Student: What surface does this nanobody cover?

Tutor: A mostly helical face of a putative plasmid stabilization system protein from Treponema primitia, with nonpolar side chains set among charged ones. Every structure and binding effect here comes from computation, not measurement.

Student: The target sequence is: MRKIIWAKHGENAFDNILKYIIENSGSINASKVYDEIIGKIELLKSERVTTRKSQELLEIGINDVFEINVKPWKIYYKILNNNKLISIQYILDTRRNIEEVLLNLVIENKI

The starting nanobody is: QVQLVESGGGLVQTGDSLRLSCAASGRTDSINAMGWFRQAPGKERELVAAILWYSSVIYYADFAKGRFTISRDNAKNMLYLRMSSLKPEDTAVYYCAAALYFSSIILGEYSGYWGQGTQVTVSS

Co-folded model of the target and the binder:
Amino acid sequence: MRKIIWAKHGENAFDNILKYIIENSGSINASKVYDEIIGKIELLKSERVTTRKSQELLEIGINDVFEINVKPWKIYYKILNNNKLISIQYILDTRRNIEEVLLNLVIENKI
Amino acid sequence: QVQLVESGGGLVQTGDSLRLSCAASGRTDSINAMGWFRQAPGKERELVAAILWYSSVIYYADFAKGRFTISRDNAKNMLYLRMSSLKPEDTAVYYCAAALYFSSIILGEYSGYWGQGTQVTVSS
């Protein structure tokens, strides 16, 4: 069984998403988004569960980052410690320019 | 599977502070959200504050903002509610709640885990 940890920038991204939704759409909508994202992440505790690598990151030479889709969000993670550790790297709103956002994160050493 | 036990209630005067504690035991590794609720006689149970397992975001009801602080100690499996500037209107039974789903806490659903409650009485 894998453990889940959150990288600093992943935690900050999630917090920012929840704060924005609470302020603009209310706590009920924020709670639904929280539950959907955490529900998908919890599936990664199983060592048998793996998702696709990020194609956008592969195209710029980053080959160790996987993605989960929870519309409109994408969740980026790494598998570490001999398949025993999941590190949540970032959460991205796919209605933005994904390639531009990911490139900036790599340049800034945030992913 | 999860047991919740509240403590720290009592009789206090208007303007006093009080800290409520909630000890969680059992299978706590499936809990993703916790919160405090209160229920005055003849009134519906209402959310006071909620805290999340995977986020530093804290939710407070409007009446609690600026007066109440929710916090947790994961090493001890404890949830706290520090209440300050207490008013007679805060008189209620206070319940600790825990759930797999944050939406269960926000909506006050009975499907989560609940303690038996601790009485807080604020006199004039």

How do they meet?

Tutor: Numbering runs sequentially along each chain, with no antibody scheme. The binder's CDR2 loop lies across target Asp15, Tyr34 and their neighbors, while CDR3 covers Ser27 to Asp35. Each round changes the best binder so far, called the parent.

Student: Round 1 puts tyrosine in place of Leu52, tyrosine in place of Ser55 and glutamine in place of Tyr59, all in CDR2. What happens?

Tutor: The original residues rest against target Tyr34, hydrogen-bond to Asp15 and touch Ser27, respectively. The combination is predicted to be very harmful. No reliable complex emerges, and blame cannot be divided.

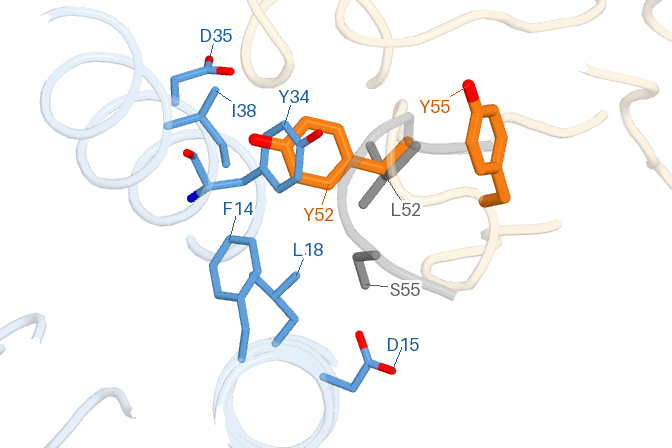
Tyrosines in place of Leu52 and Ser55, overlaid on the parent's pose near Asp15 and Tyr34, with old side chains gray, new ones orange and target residues blue. These views use one predicted model apiece and draw its polar contacts as dashes; the text follows the consensus of the predictions, so the two can differ.

Student: Round 2 has tyrosine in place of Leu52, glycine in place of Ser55 and threonine in place of Tyr101.

Tutor: Besides those CDR2 contacts, this involves CDR3's Tyr101, which leans on target Asp35. The set is computed to be strongly unfavorable, again without a dependable pose. Glycine has no hydroxyl for Asp15, but its effect isn't isolated.

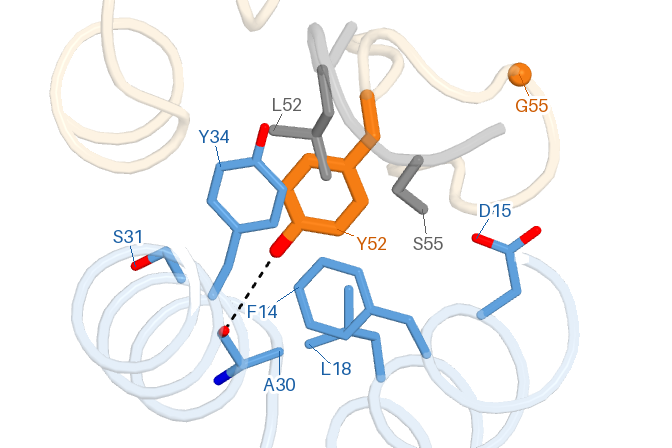
Tyrosine in place of Leu52 and glycine in place of Ser55, near target Asp15 and Tyr34.

Student: And round 3, with lysine in place of Leu52, tyrosine in place of Ser56 and lysine in place of Tyr101?

Tutor: Leu52 and Tyr101 meet target Tyr34 and Asp35, while Ser56 in CDR2 hydrogen-bonds to Asp15 through side chain and backbone. This variant is predicted to bind far more weakly, and its placement is uncertain. These sets all replace Leu52, making it a suspect.

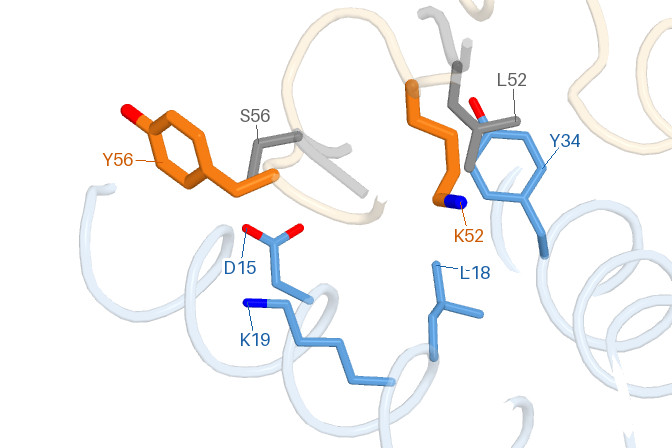
Lysine in place of Leu52 and tyrosine in place of Ser56, near target Asp15, Lys19 and Tyr34.

Student: Round 4 is tyrosine in place of Leu52 alone.

Tutor: Replacing this neighbor of target Tyr34 is predicted to be severely deleterious, leaving no credible pose. The space probably suits a compact nonpolar side chain. This change could account for rounds 1 and 2, so they say little about their other changes.

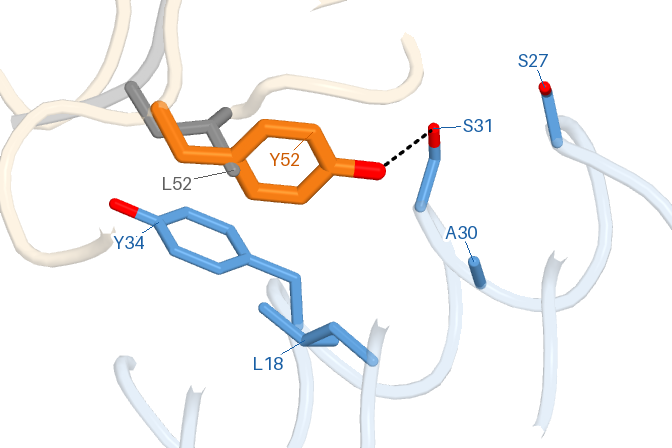
Tyrosine in place of Leu52, near target Leu18, Ser31 and Tyr34.

Student: What about round 5, arginine in place of Ser56?

Tutor: The serine hydrogen-bonds to target Asp15. Arginine is computed to be favorable and joins the parent. It keeps the backbone bond, forms salt bridges with Glu11 and Asp15, and hydrogen-bonds to Asn12. A long, positive side chain plausibly suits this acidic patch.

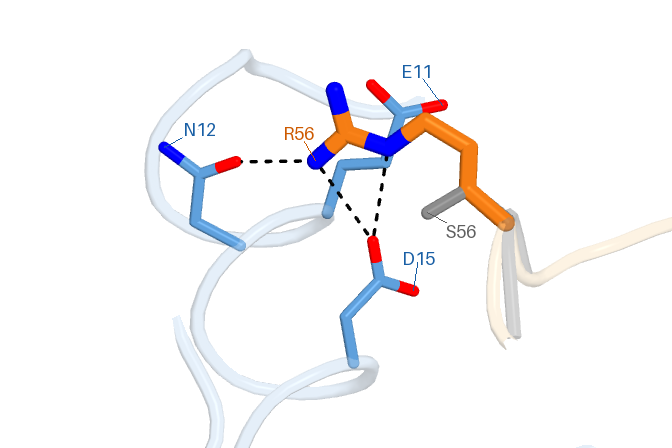
Arginine in place of Ser56, with target Glu11, Asn12 and Asp15.

Student: Round 6 tries histidine in place of Ser55.

Tutor: In this parent, Ser55 touches target Phe14 and hydrogen-bonds to Asp15. Histidine is predicted to be very harmful. It finds no stable partner, and the binder shifts, pulling its Tyr54 off target Trp6 and Tyr34 despite new contacts elsewhere. The ring may be too bulky.

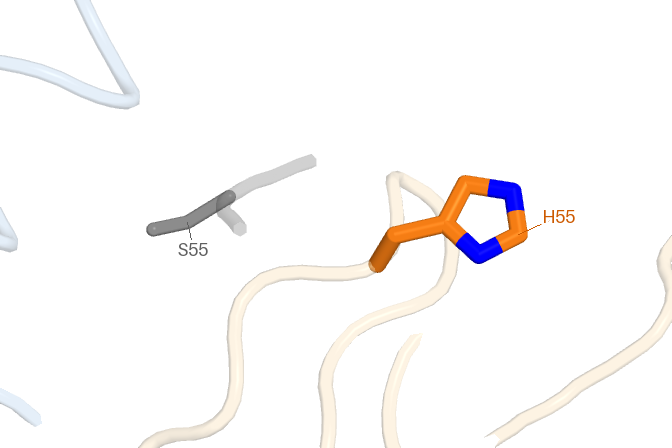
Histidine in place of Ser55, with the old binder laid onto the new pose.

Student: In round 7, leucine in place of Tyr54?

Tutor: This CDR2 tyrosine nestles against target Trp6, Tyr34 and Ile38, with a hydrogen bond to Glu42 and a backbone bond to Tyr34. The change is computed to be highly unfavorable. Leucine sits by Glu11 and Asp15 instead, and binder Ser55 loses its bond to Asp15. Being nonpolar seems insufficient without the broad ring.

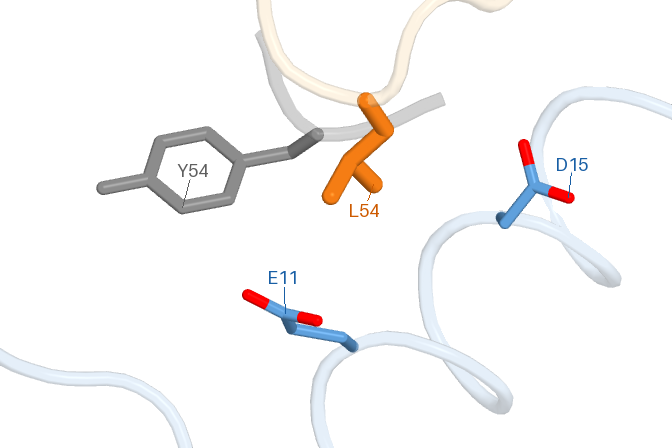
Leucine in place of Tyr54, near target Glu11 and Asp15, with the old binder laid onto the new pose.

Student: Round 8 puts serine in place of Tyr54.

Tutor: With that same ring replaced, the nanobody is predicted to bind much more weakly. No trustworthy pose remains. Serine offers a hydroxyl but presumably cannot fill the space by target Trp6 and Ile38.

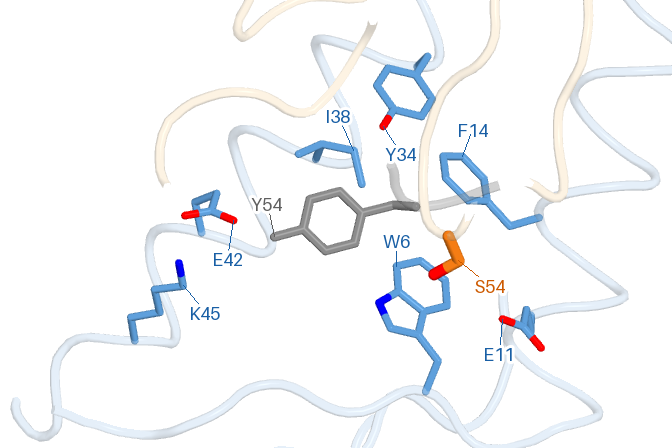
Serine in place of Tyr54, overlaid on the parent's pose near target Trp6, Tyr34 and Ile38.

Student: How does round 9 go, with serine in place of Tyr59?

Tutor: Tyr59 lies against target Ser27. The change is predicted to be strongly deleterious, with no settled complex. So modest a contact hardly explains that; the ring may also support the binder's loops.

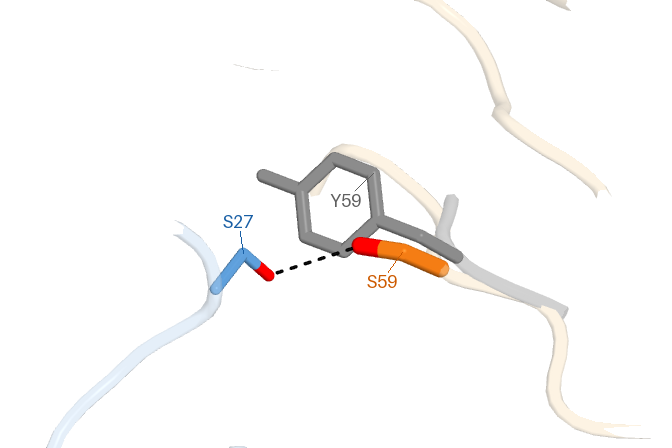
Serine in place of Tyr59, near target Ser27.

Student: Round 10 moves to CDR1, with tyrosine in place of Asn32.

Tutor: Asn32 makes a backbone hydrogen bond with target Tyr34. Tyrosine is computed to be very unfavorable, and the pose becomes unreliable. A large ring might crowd the site or bend the loop.

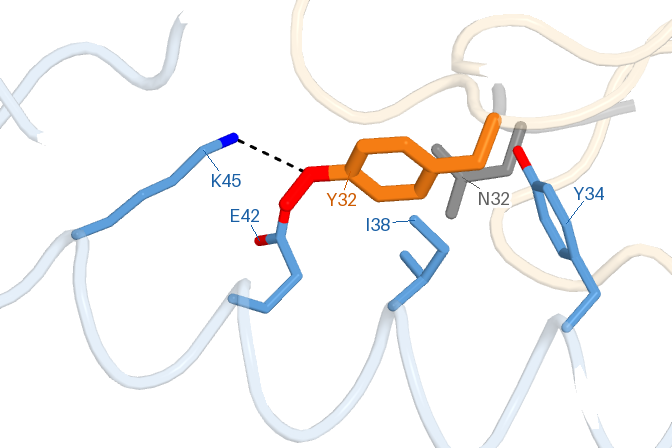
Tyrosine in place of Asn32, near target Tyr34, Ile38 and Glu42.

Student: Round 11 combines arginine in place of Ile58, arginine in place of Tyr101 and tryptophan in place of Phe102.

Tutor: Ile58 in CDR2 has no lasting target contact, and Tyr101 touches Asp35. Phe102 in CDR3 covers target Ser31 and Tyr34, with a backbone bond to Asp35. Together the changes are predicted to be harmful. Arg58 finds no partner, Arg101 still touches Asp35, and Trp102 adds Ala30, so the contacts don't explain the loss.

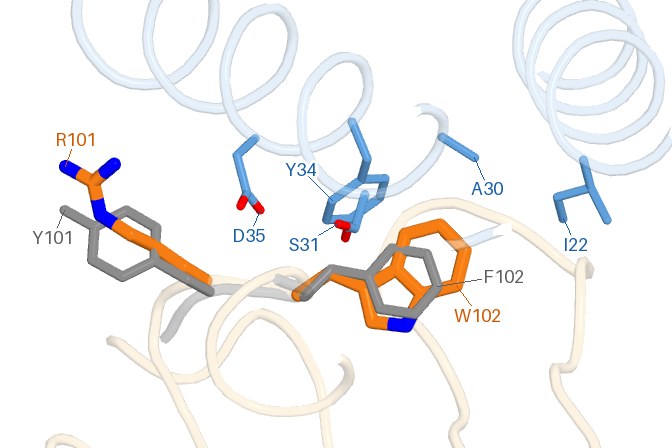
Tryptophan in place of Phe102 and arginine in place of Tyr101, near target Ala30, Tyr34 and Asp35.

Student: And lysine in place of Phe102, for round 12?

Tutor: Exchanging the ring over target Ser31 and Tyr34 is predicted to be severely deleterious. No convincing pose results. A thin, charged chain is probably a poor substitute for a flat nonpolar face.

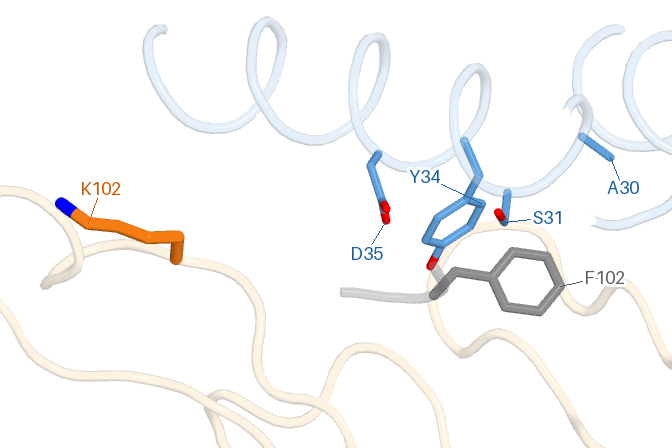
Lysine in place of Phe102, overlaid on the parent's pose near target Ser31, Tyr34 and Asp35.

Student: Round 13 has arginine in place of Tyr101, tryptophan in place of Phe102 and methionine in place of Ile106.

Tutor: Tyr101 and Phe102 sit as before, and Ile106 in CDR3 contacts target Ser27, Ile28 and Ser31. This variant is predicted to bind more tightly and becomes the parent. Arg101 forms a salt bridge with Asp35, Trp102 reaches Ala30, and Met106 only grazes the isoleucine's partners. The contrast with round 11 could reflect keeping Ile58, adding Met106, or both; no single change earns the credit.

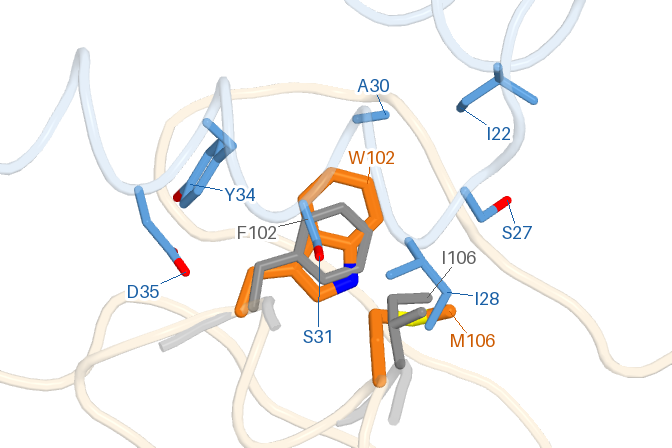
Tryptophan in place of Phe102 and methionine in place of Ile106, near target Ser27, Ala30 and Tyr34.

Student: Round 14 is lysine in place of Trp53.

Tutor: This CDR2 tryptophan only brushes target Tyr34. Lysine is predicted to be beneficial and is carried forward. Its own contacts don't explain why, since it lies near the like-charged target Lys45. Binder Trp102 gains Leu18 and Arg56 regains contact with Glu11, while Tyr54 loses its bond to Glu42, so the loops may simply settle better.

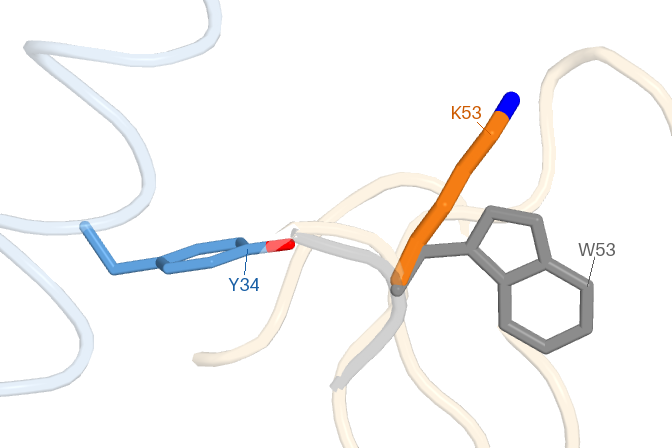
Lysine in place of Trp53, near target Tyr34.

Student: What of round 15, aspartate in place of Tyr54?

Tutor: The tyrosine still rests on target Trp6, Tyr34 and Ile38. Aspartate is computed to be strongly unfavorable, with no dependable pose. It likely fails to fill the site, and brings negative charge toward Glu11 and Glu42.

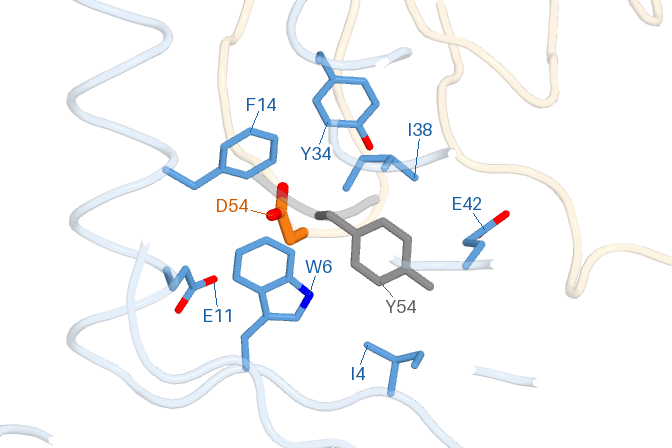
Aspartate in place of Tyr54, overlaid on the parent's pose near target Trp6, Glu11, Tyr34 and Glu42.

Student: Round 16 puts serine in place of Arg56.

Tutor: The arginine engages target Glu11, Asn12 and Asp15. Reverting is predicted to be neutral, and the parent keeps arginine. Serine restores its hydrogen bonding to Asp15, which apparently suffices now. The advantage in round 5 seems to depend on the surrounding sequence.

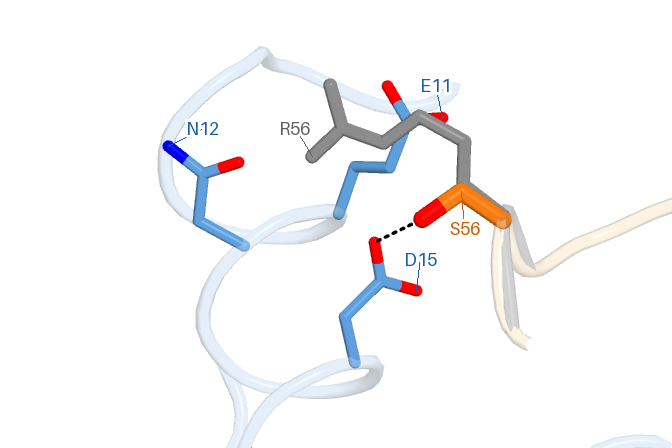
Serine in place of Arg56, with target Glu11, Asn12 and Asp15.

Student: Round 17 tries proline in place of Lys53.

Tutor: The lysine merely sits near target Lys45. Proline is predicted to be very harmful, leaving the complex unresolved. Since both tryptophan and lysine fit here, proline's rigid backbone probably distorts CDR2.

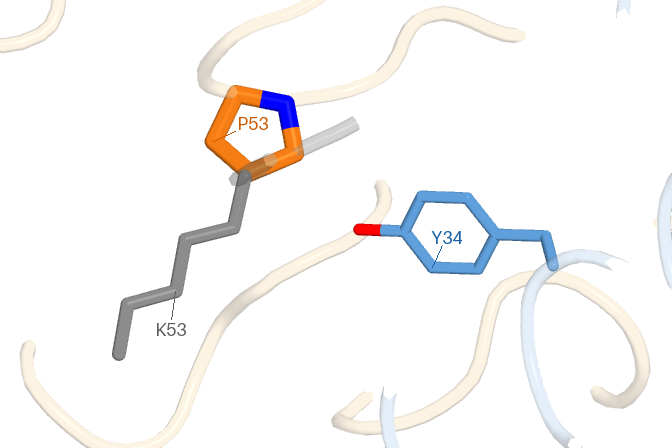
Proline in place of Lys53, near target Tyr34.

Student: Round 18 brings leucine in place of Asp29, isoleucine in place of Leu52 and arginine in place of Tyr54.

Tutor: Asp29 in CDR1 skims target Lys45, Leu52 touches Tyr34, and Tyr54 spans Trp6, Tyr34 and Ile38. Much weaker binding is predicted. Leu29 has no stable partner, Ile52 keeps Tyr34, and Arg54 retains only Trp6. Earlier rounds point to the lost tyrosine, though it isn't isolated here.

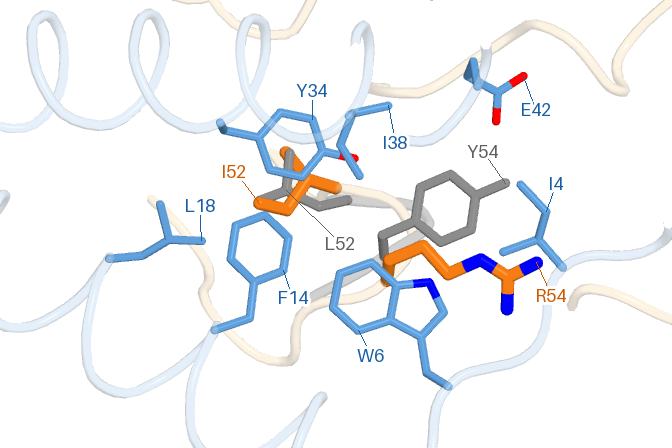
Arginine in place of Tyr54 and isoleucine in place of Leu52, near target Trp6, Tyr34 and Ile38.

Student: And round 19, glutamine in place of Arg101?

Tutor: The arginine lies against target Asp35 and forms a salt bridge with it. Glutamine is predicted to be harmless but no improvement, so arginine stays. Contact persists without the salt bridge, suggesting that the charge contributes little.

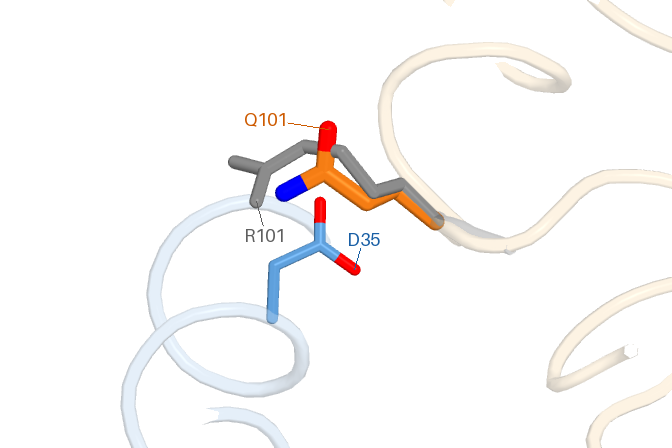
Glutamine in place of Arg101, beside target Asp35.

Student: Which design is best overall?

Tutor: The parent from round 14, carrying Lys53, Arg56, Arg101, Trp102 and Met106. It has a confidently modelled interface and is predicted to bind far more tightly than the start.

Its sequence is: QVQLVESGGGLVQTGDSLRLSCAASGRTDSINAMGWFRQAPGKERELVAAILKYSRVIYYADFAKGRFTISRDNAKNMLYLRMSSLKPEDTAVYYCAAALRWSSIMLGEYSGYWGQGTQVTVSS

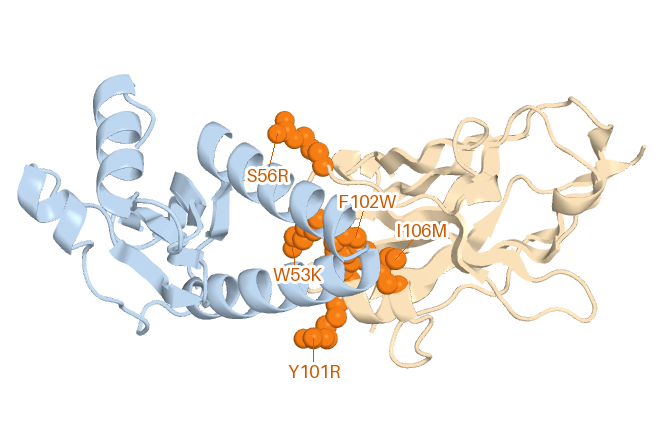
The final complex, with the target pale blue, the binder pale orange and side chains that differ from the start as orange spheres.

Student: So what does this target want from a binder?

Tutor: The predictions favor close packing around target Tyr34: binder Tyr54 against Trp6 and Ile38, a compact nonpolar residue at 52, and an aromatic ring at 102. They also favor keeping Asn32 and Tyr59. Target Asp15 is suited by a small hydrogen-bonding serine at binder position 55 and arginine or serine at 56. Beside target Asp35, position 101 accepts arginine or glutamine, so salt bridges appear optional. Lysine is preferred to tryptophan at 53, for unclear reasons. The predictions argue against bulky rings at 32, 52 and 55, proline at 53, and giving up the rings at 54, 59 or 102.